# A nanobody against an Echinacea cystatin domain, mutant by mutant

The most distinctive residue of this site was a helix glutamate on the target, ringed by side chains from the nanobody's CDR1 and CDR3. The target was a cystatin domain-containing protein from Echinacea. Nothing here was measured: every structure and outcome came from prediction.

Target sequence: MAQEQQKVSEQMKQKESPVCGGWTETSLVSGLPAEEVKKLQGLLDQVREPAQVQAKRTFAALEPLEFATQVVAGLNYRIKAHLGDGCHALFVIYKPISGETVTLSSFVEEKTTQAPTK

Starting nanobody: QVQLQESGGGLVQAGGSLRLSCAVSGITISKYLMYWYRQAPGKQRELVAIIAIKGGTRYADSAKGRFTISRDNTKNTVYLQMDNLKPEDTAVYYCNAESPLADYWGQGTQVTVSS

Co-folded model of the target and the binder:
Amino acid sequence: MAQEQQKVSEQMKQKESPVCGGWTETSLVSGLPAEEVKKLQGLLDQVREPAQVQAKRTFAALEPLEFATQVVAGLNYRIKAHLGDGCHALFVIYKPISGETVTLSSFVEEKTTQAPTK
Amino acid sequence: QVQLQESGGGLVQAGGSLRLSCAVSGITISKYLMYWYRQAPGKQRELVAIIAIKGGTRYADSAKGRFTISRDNTKNTVYLQMDNLKPEDTAVYYCNAESPLADYWGQGTQVTVSS
Repeated sequence: MAQEQQKVSEQMKQKESPVCGGWTETSLVSGLPAEEVKKLQGLLDQVREPAQVQAKRTFAALEPLEFATQVVAGLNYRIKAHLGDGCHALFVIYKPISGETVTLSSFVEEKTTQAPTK
Repeated sequence: QVQLQESGGGLVQAGGSLRLSCAVSGITISKYLMYWYRQAPGKQRELVAIIAIKGGTRYADSAKGRFTISRDNTKNTVYLQMDNLKPEDTAVYYCNAESPLADYWGQGTQVTVSS
């Protein structure tokens, strides 16, 4: 019963997913309900340490600004975040199907004048 | 505050019809997968219908051919038209909105089908 219900749900959800391997359109965080902002913040918090190690510094802030998702063998989240002091970065965070542990797949710092001035 | 409020349930004779509504506030339903679930006493909650972000619909075998999910994006409302109702359709019906970030549930509306 649980296996059949799970299989039906997975089939239905898989058919409604975006094209496999494609990123969704980027969405602004400022328009999201608080629960969804908390989810994005939780993902960033889980990868804060490895991102700071790679950046060789501590971030003054870690606030999500924009995001997109990508269906893989799990889910990739691409999050643009404010690090404080006018600094932004683009995080790619991988959440596997079978686990709650996420990993930092990519961290790239961006200059604040590149995206918003256009 | 995200709220999903179901309505339209009640007591109906077998063979009859009901139309359930799920009025949604705090999110735009066209950006979410929208579901109807039901739960009969002593049973697990089961999926009834899905309407996808792009409008495609899917049904559990028990609902196919009798139930129709639809939405009105201007009213931010999802519907479940239930025709040819049977006593085994008796359950609390729940509306659900899902995305990669969140899973929102309504309080449910009781449907009772008498024989």

Numbering runs sequentially along each chain, without an antibody scheme. That glutamate was the target's Glu36, next to a largely hydrophobic patch of Leu40, Phe67 and Tyr77. Another target helix presented Met12 and Glu16. All mutations were in the binder, and each mutant was built on the best design so far and compared with it.

## The Glu36 patch and the neighbouring strands

The first mutant was Tyr32Phe/Gly56Pro. Tyr32 in CDR1 had hydrogen-bonded to the target's Glu36, while Gly56 in CDR2 only grazed its Glu16. The pair seemed to diminish predicted affinity sharply, and no reliable complex emerged. Phenylalanine lacks the hydroxyl for that bond and proline restricts the backbone, so either could have been responsible.

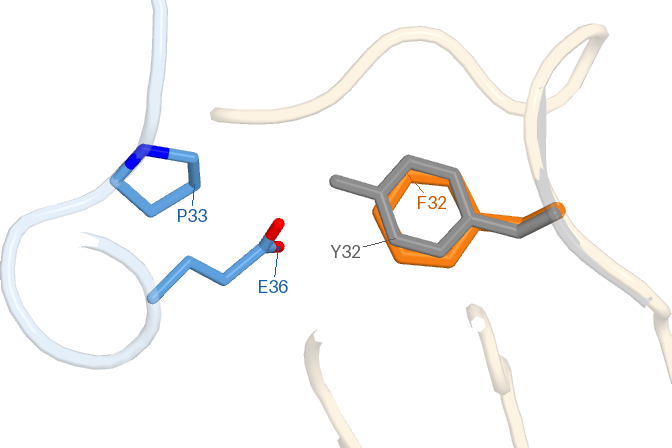
Tyr32Phe laid onto the earlier pose near target Pro33 and Glu36, with the old side chain gray, the new one orange and target residues blue. Dashes in these pictures mark polar contacts in a single prediction; the description keeps to bonds found in a majority of the models.

Pro100Asn/Leu101Val changed CDR3. Pro100 had rested on the target's Thr69 and Leu75, with a backbone hydrogen bond to Tyr77, and Leu101 had nestled among its Glu36, Lys39, Leu40, Phe67 and Tyr77. Introduced into the starting design, they produced a large loss in predicted binding. The pose became uncertain, perhaps because asparagine loosened the loop or valine fell short of the patch.

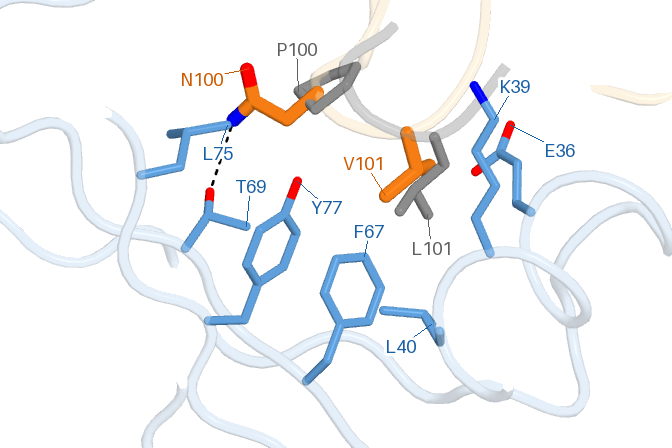
Pro100Asn/Leu101Val with target Leu40, Phe67, Thr69, Leu75 and Tyr77.

In Ile27Leu/Tyr32Phe/Tyr104Trp, the old isoleucine had touched the target's Pro33, and both tyrosines had hydrogen-bonded to its Glu36. Following these mutations, the modelled complex was much less stable and could not be placed with confidence. Removing both hydroxyls from around the carboxylate was a plausible cause.

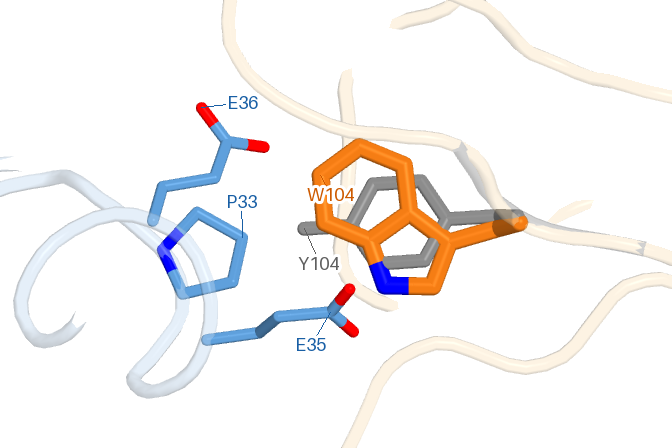
Tyr104Trp laid onto the earlier pose near target Pro33, Glu35 and Glu36.

Tyr32Phe/Leu101Arg replaced a hydrogen-bond partner of the target's Glu36 and the leucine in the adjacent patch. Introducing them greatly decreased predicted affinity, leaving no trustworthy pose. Arginine could in principle pair with that glutamate, but its charge probably suited the hydrophobic patch and the target's Lys39 poorly.

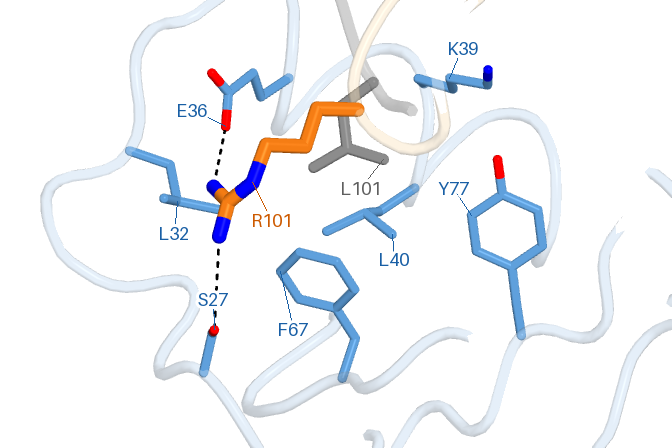
Leu101Arg with target Glu36, Lys39, Leu40, Phe67 and Tyr77.

Tyr59Trp/Leu101Val altered a tyrosine that had just brushed the target's Met12, along with the same leucine. The predicted verdict was a heavy loss, with no settled binding mode. Valine is hydrophobic but shorter, which suggested that reach mattered, although the bulkier tryptophan could have contributed.

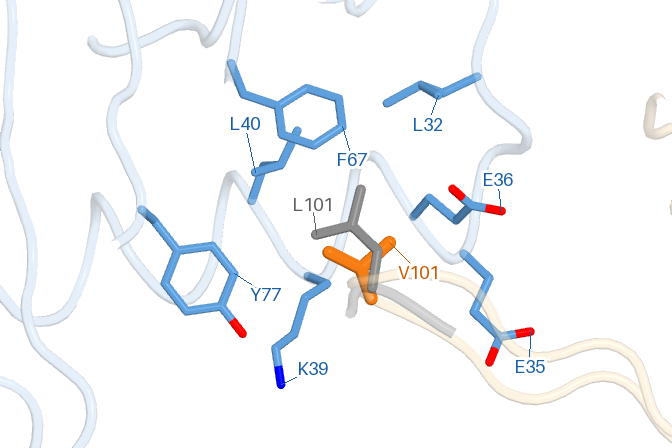
Leu101Val laid onto the earlier pose among target Glu36, Lys39, Leu40, Phe67 and Tyr77.

Leu101His/Ala102Gln changed that leucine and its neighbour, which had lain against the target's Glu36. Under this pair, predicted affinity went far down and the docking became unreliable. A polar ring may have fitted the patch badly, and glutamine may have needed more room than alanine had.

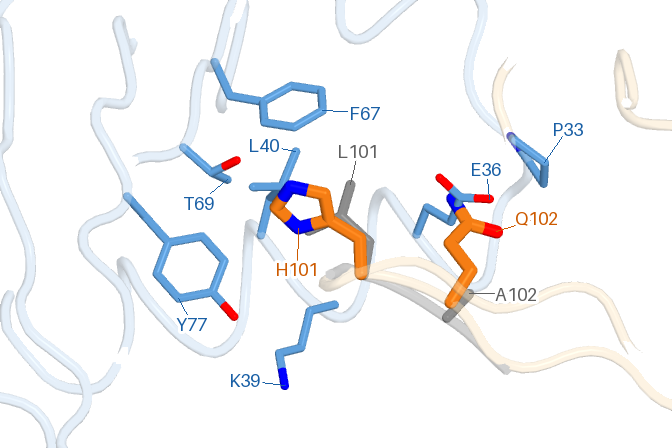
Leu101His/Ala102Gln laid onto the earlier pose near target Glu36, Leu40, Phe67 and Tyr77.

Glu98Trp/Pro100Leu/Leu101Gln combined a position without steady target contact and the two CDR3 residues that had met the target's strands. The trio seemed to diminish computed affinity severely. There was no dependable pose to inspect, but losing proline's rigidity and putting an amide in the hydrophobic patch were both likely costs.

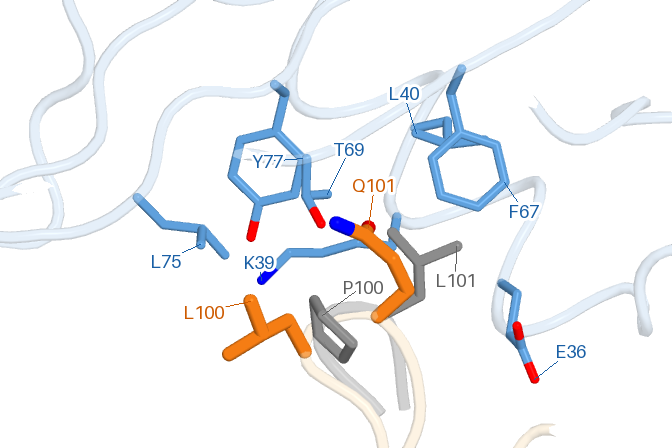
Pro100Leu/Leu101Gln laid onto the earlier pose near target Phe67, Thr69, Leu75 and Tyr77.

## The Met12 helix and the loops around it

In Leu33Tyr/Tyr35Thr/Arg58Ile, Leu33 had leaned on the target's Glu16, Tyr35 had no lasting contact, and Arg58 had skimmed its Met12. Introduced together, they produced a large loss in predicted binding and an unresolved pose. Those few contacts did not explain the result.

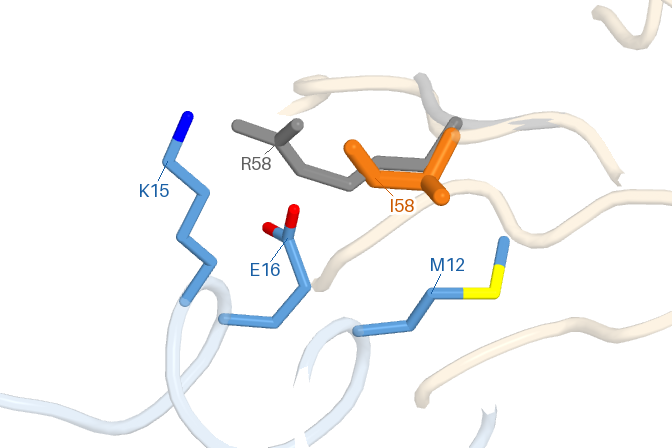
Arg58Ile laid onto the earlier pose near target Met12, Lys15 and Glu16.

Tyr32Ser/Tyr35Trp/Leu101Asn changed the same uncommitted Tyr35, plus two residues that had contacted the target's Glu36. Following these mutations, the modelled complex was far less stable, with no convincing arrangement. Serine's hydroxyl probably could not reach as far as tyrosine's, and asparagine is a polar substitute for leucine.

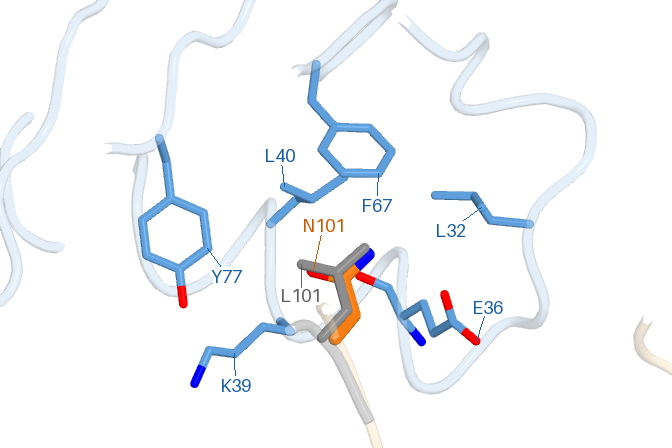
Leu101Asn laid onto the earlier pose among target Glu36, Leu40, Phe67 and Tyr77.

Tyr35Phe/Arg58His/Ala102Pro altered two residues with little or no target contact and the alanine beside the target's Glu36. Introducing them greatly decreased predicted affinity, and the binder's position was left in doubt. Proline might have distorted CDR3, but no mutant isolated it.

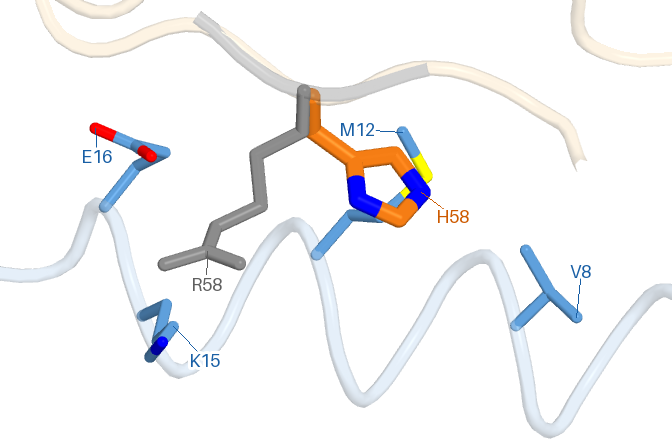
Arg58His laid onto the earlier pose near target Val8, Met12 and Glu16.

Ala52Ser/Arg58Trp lay within CDR2, where Ala52 had touched the target's Glu16 and Arg58 had only skimmed its Met12. The predicted verdict was a gain, making this the best design so far. Ser52 kept its contact and added a hydrogen bond to Glu16, while Trp58 lay against the target's Val8. The pose shifted, bringing binder Leu33 to target Lys13 and letting binder Tyr35 hydrogen-bond to target Ser9. A small donor by the carboxylate and a broad ring on the nonpolar helix face both made chemical sense, though their effects could not be separated.

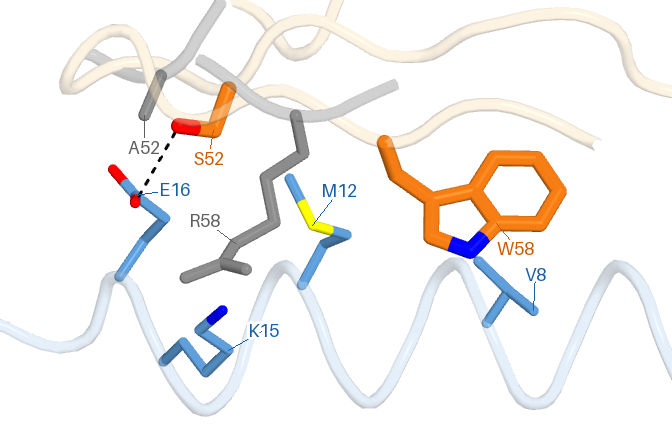
Ala52Ser/Arg58Trp with target Val8, Met12, Lys15 and Glu16.

Ser52Tyr/Trp58Arg then replaced the new partners of the target's Glu16 and Val8. Under these mutations, predicted affinity went steeply down and no credible pose remained. Arginine had been compatible with the starting pose, so I suspected that tyrosine crowded position 52, on top of the loss of the tryptophan contact.

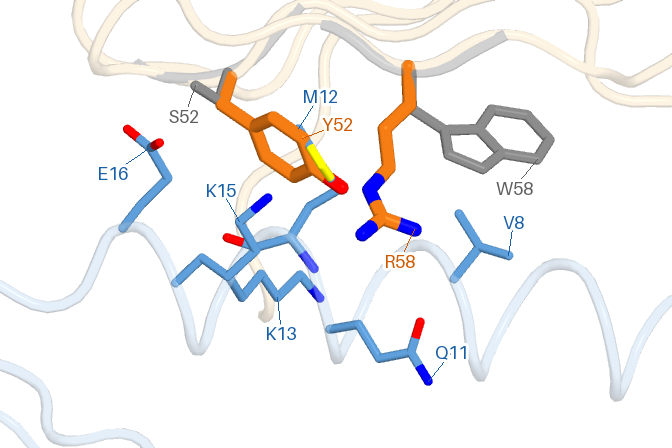
Ser52Tyr/Trp58Arg laid onto the earlier pose near target Val8, Met12 and Glu16.

## Glu16, Pro33 and the span between them

In Tyr32Thr/Lys54Arg, Tyr32 had hydrogen-bonded to the target's Glu36, and Lys54 had lain against its Glu16 with a backbone hydrogen bond. The pair seemed to diminish predicted affinity drastically, without a reliable pose. Arginine preserves the charge, so threonine's short reach was the likelier, though unproven, cause.

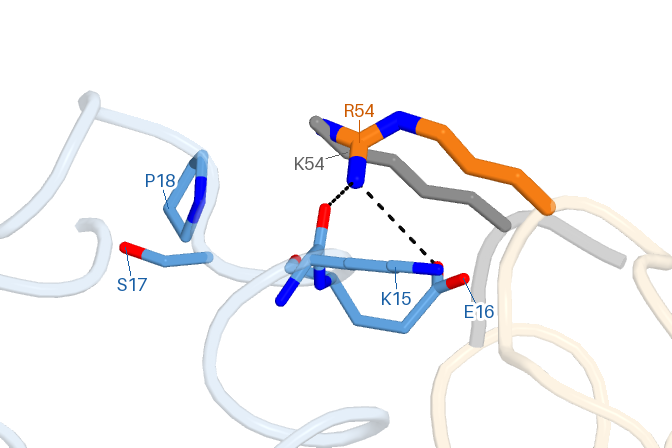
Lys54Arg with target Lys15, Glu16, Ser17 and Pro18.

Gly55Ala/Leu101Phe/Asp103Glu changed the leucine in the hydrophobic patch and two residues that had only grazed the target, Gly55 at Glu16 and Asp103 at Glu35. Introduced into the best design so far, they produced a large loss in predicted binding and an uncertain complex. Phenylalanine may have been the wrong shape for the patch, or the CDR2 turn may have needed glycine.

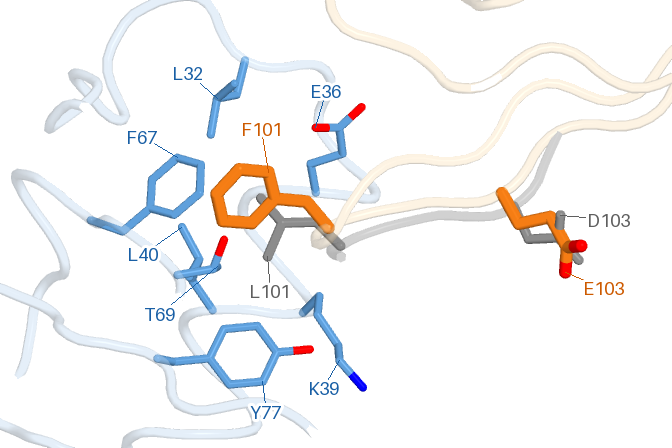
Leu101Phe/Asp103Glu laid onto the earlier pose near target Glu36, Lys39, Phe67 and Tyr77.

Ile27Tyr/Ser52Asn/Pro100Met replaced residues that had met the target at Pro33, at Glu16, and at Thr69, Leu75 and Tyr77, respectively. Following these mutations, the modelled complex was much less stable and had no well-defined geometry. Each new side chain was larger, so crowding was possible, as was a floppier CDR3.

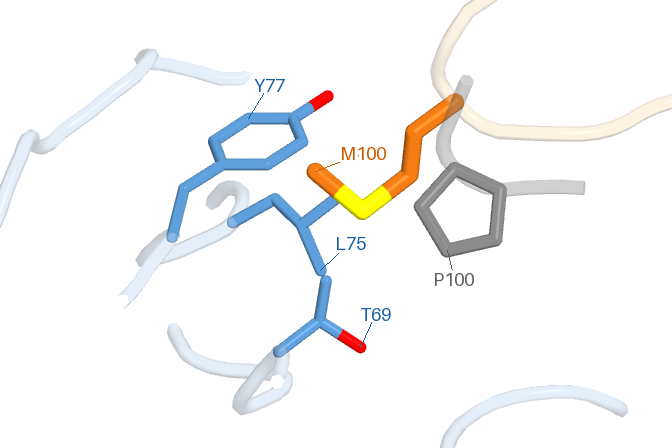
Pro100Met laid onto the earlier pose near target Thr69, Leu75 and Tyr77.

In Ile27Val/Gly56Val/Thr57Ile, Ile27 had touched the target's Pro33, Gly56 had brushed its Met12 and Glu16, and Thr57 had brushed Met12. Introducing them increased predicted affinity, and they were carried forward with Ser52 and Trp58. Val27 kept the Pro33 contact, Val56 settled against Met12, and Ile57 remained peripheral. Binder Leu33 moved from target Lys13 to Met12, the backbone of Leu47 hydrogen-bonded to target Gln5, and Tyr104 reached target Glu35. Binder Tyr32 kept only its hydrogen bond to Glu36, and Glu98 lost one to target Ser9. Better nonpolar cover of Met12 was a reasonable explanation, but no single mutation could be credited.

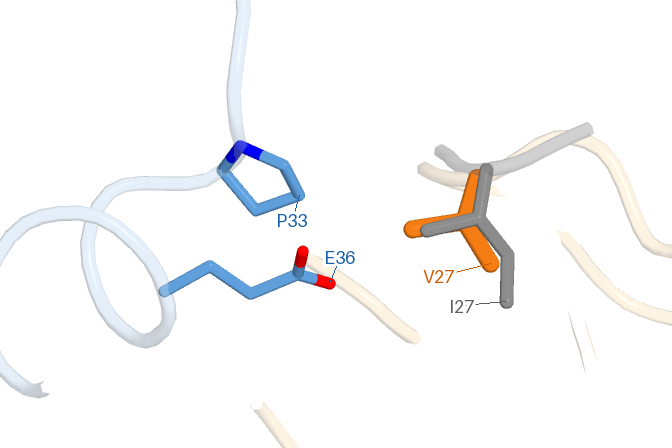
Ile27Val with target Pro33 and Glu36.

In Leu33Ile/Ile53Phe/Pro100Tyr, Leu33 had covered the target's Met12, the backbone of Ile53 had bonded to its Glu16, and Pro100 had sat on its strands. The predicted verdict was a large loss. Tyr100 kept proline's contacts and added a hydrogen bond to the backbone of target Lys13, while Phe53 kept its backbone bond and leaned on Glu16. However, Ile33 and Trp58 no longer lay against Met12, with Ile33 meeting Lys13 instead, and Tyr104 lost its close packing with target Glu36. The new contacts apparently did not make up for uncovering the methionine.

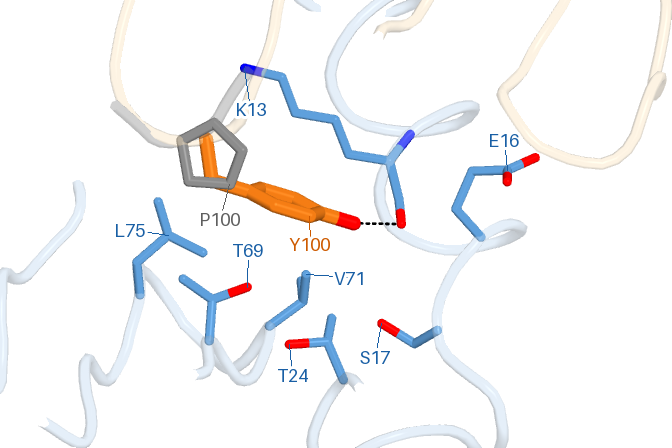
Pro100Tyr with target Lys13, Glu16, Thr69 and Leu75.

Leu33Ala/Lys54Leu/Ala102Gly changed residues that had touched the target's Met12, Glu16 and Glu36, respectively, with Lys54 also hydrogen-bonding to Glu16. Under these mutations, predicted affinity went far down and the pose was no longer dependable. Two side chains shrank and a positive charge beside a glutamate disappeared, any of which could have mattered.

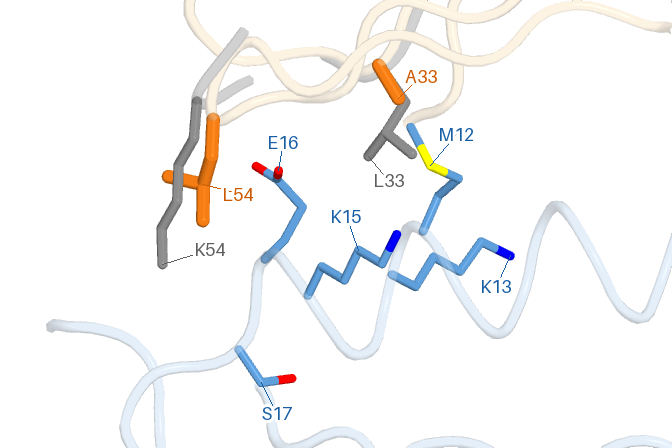
Leu33Ala/Lys54Leu laid onto the earlier pose near target Met12, Lys13 and Glu16.

Ser52Val/Trp58Asn replaced the serine bonded to the target's Glu16 and the tryptophan spanning its Val8 and Met12. The pair seemed to diminish predicted affinity greatly, leaving no believable complex. Valine offers no side-chain donor and asparagine little nonpolar surface, so both probably mismatched their target neighbours.

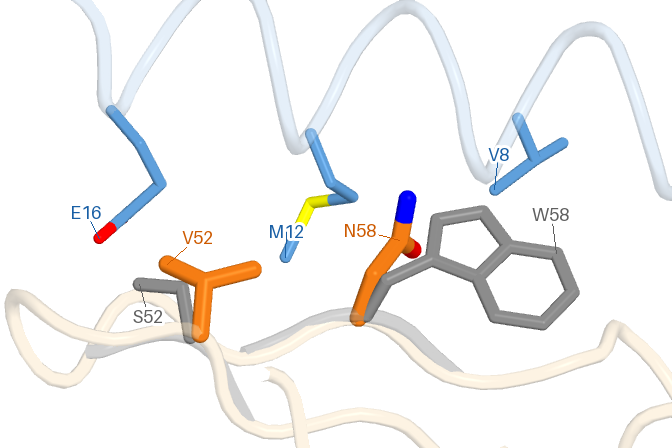
Ser52Val/Trp58Asn laid onto the earlier pose near target Val8, Met12 and Glu16.

## What this target wants from a binder

The overall best carried Ile27Val/Ala52Ser/Gly56Val/Thr57Ile/Arg58Trp. It was predicted to bind far better than the start, with a moderately confident interface.

Final design: QVQLQESGGGLVQAGGSLRLSCAVSGVTISKYLMYWYRQAPGKQRELVAIISIKGVIWYADSAKGRFTISRDNTKNTVYLQMDNLKPEDTAVYYCNAESPLADYWGQGTQVTVSS

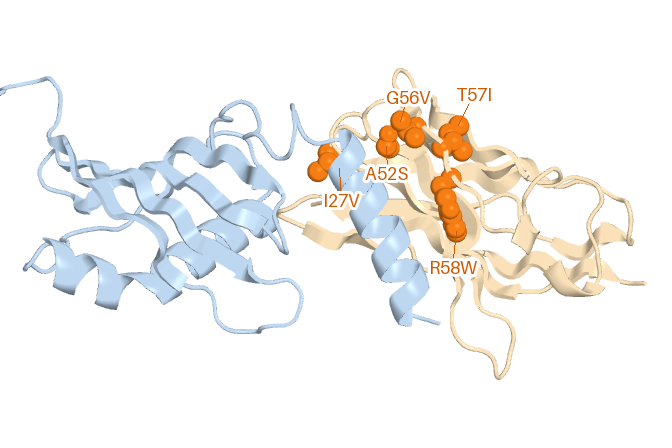
The whole final complex, with the target pale blue, the binder pale orange and the side chains that differ from the start as orange spheres.

Around the target's Glu36, the predictions favored keeping binder Tyr32 and Tyr104 as long-reaching hydrogen-bond donors, with a small Ala102 alongside. They favored Leu101 in the patch formed by target Leu40, Phe67 and Tyr77, and Pro100 against the neighbouring strands. Every mutant that replaced Leu101, whether with something shorter, aromatic, polar or charged, fared far worse.

On the other helix, they favored nonpolar cover for target Val8 and Met12, supplied by binder Leu33, Ile50, Val56 and Trp58. Target Glu16 was served by a small donor, Ser52, and by hydrogen bonds from binder residues 53 and 54. Binder Tyr35 bonded to target Ser9, Glu98 formed a salt bridge with target Lys13, and a modest aliphatic residue at position 27 sufficed for target Pro33.

The predictions argued against disturbing the CDR3 tip, removing the tyrosines around Glu36, enlarging position 52 beyond serine or uncovering Met12. Every mutant carried several mutations, so each of these preferences remains an inference.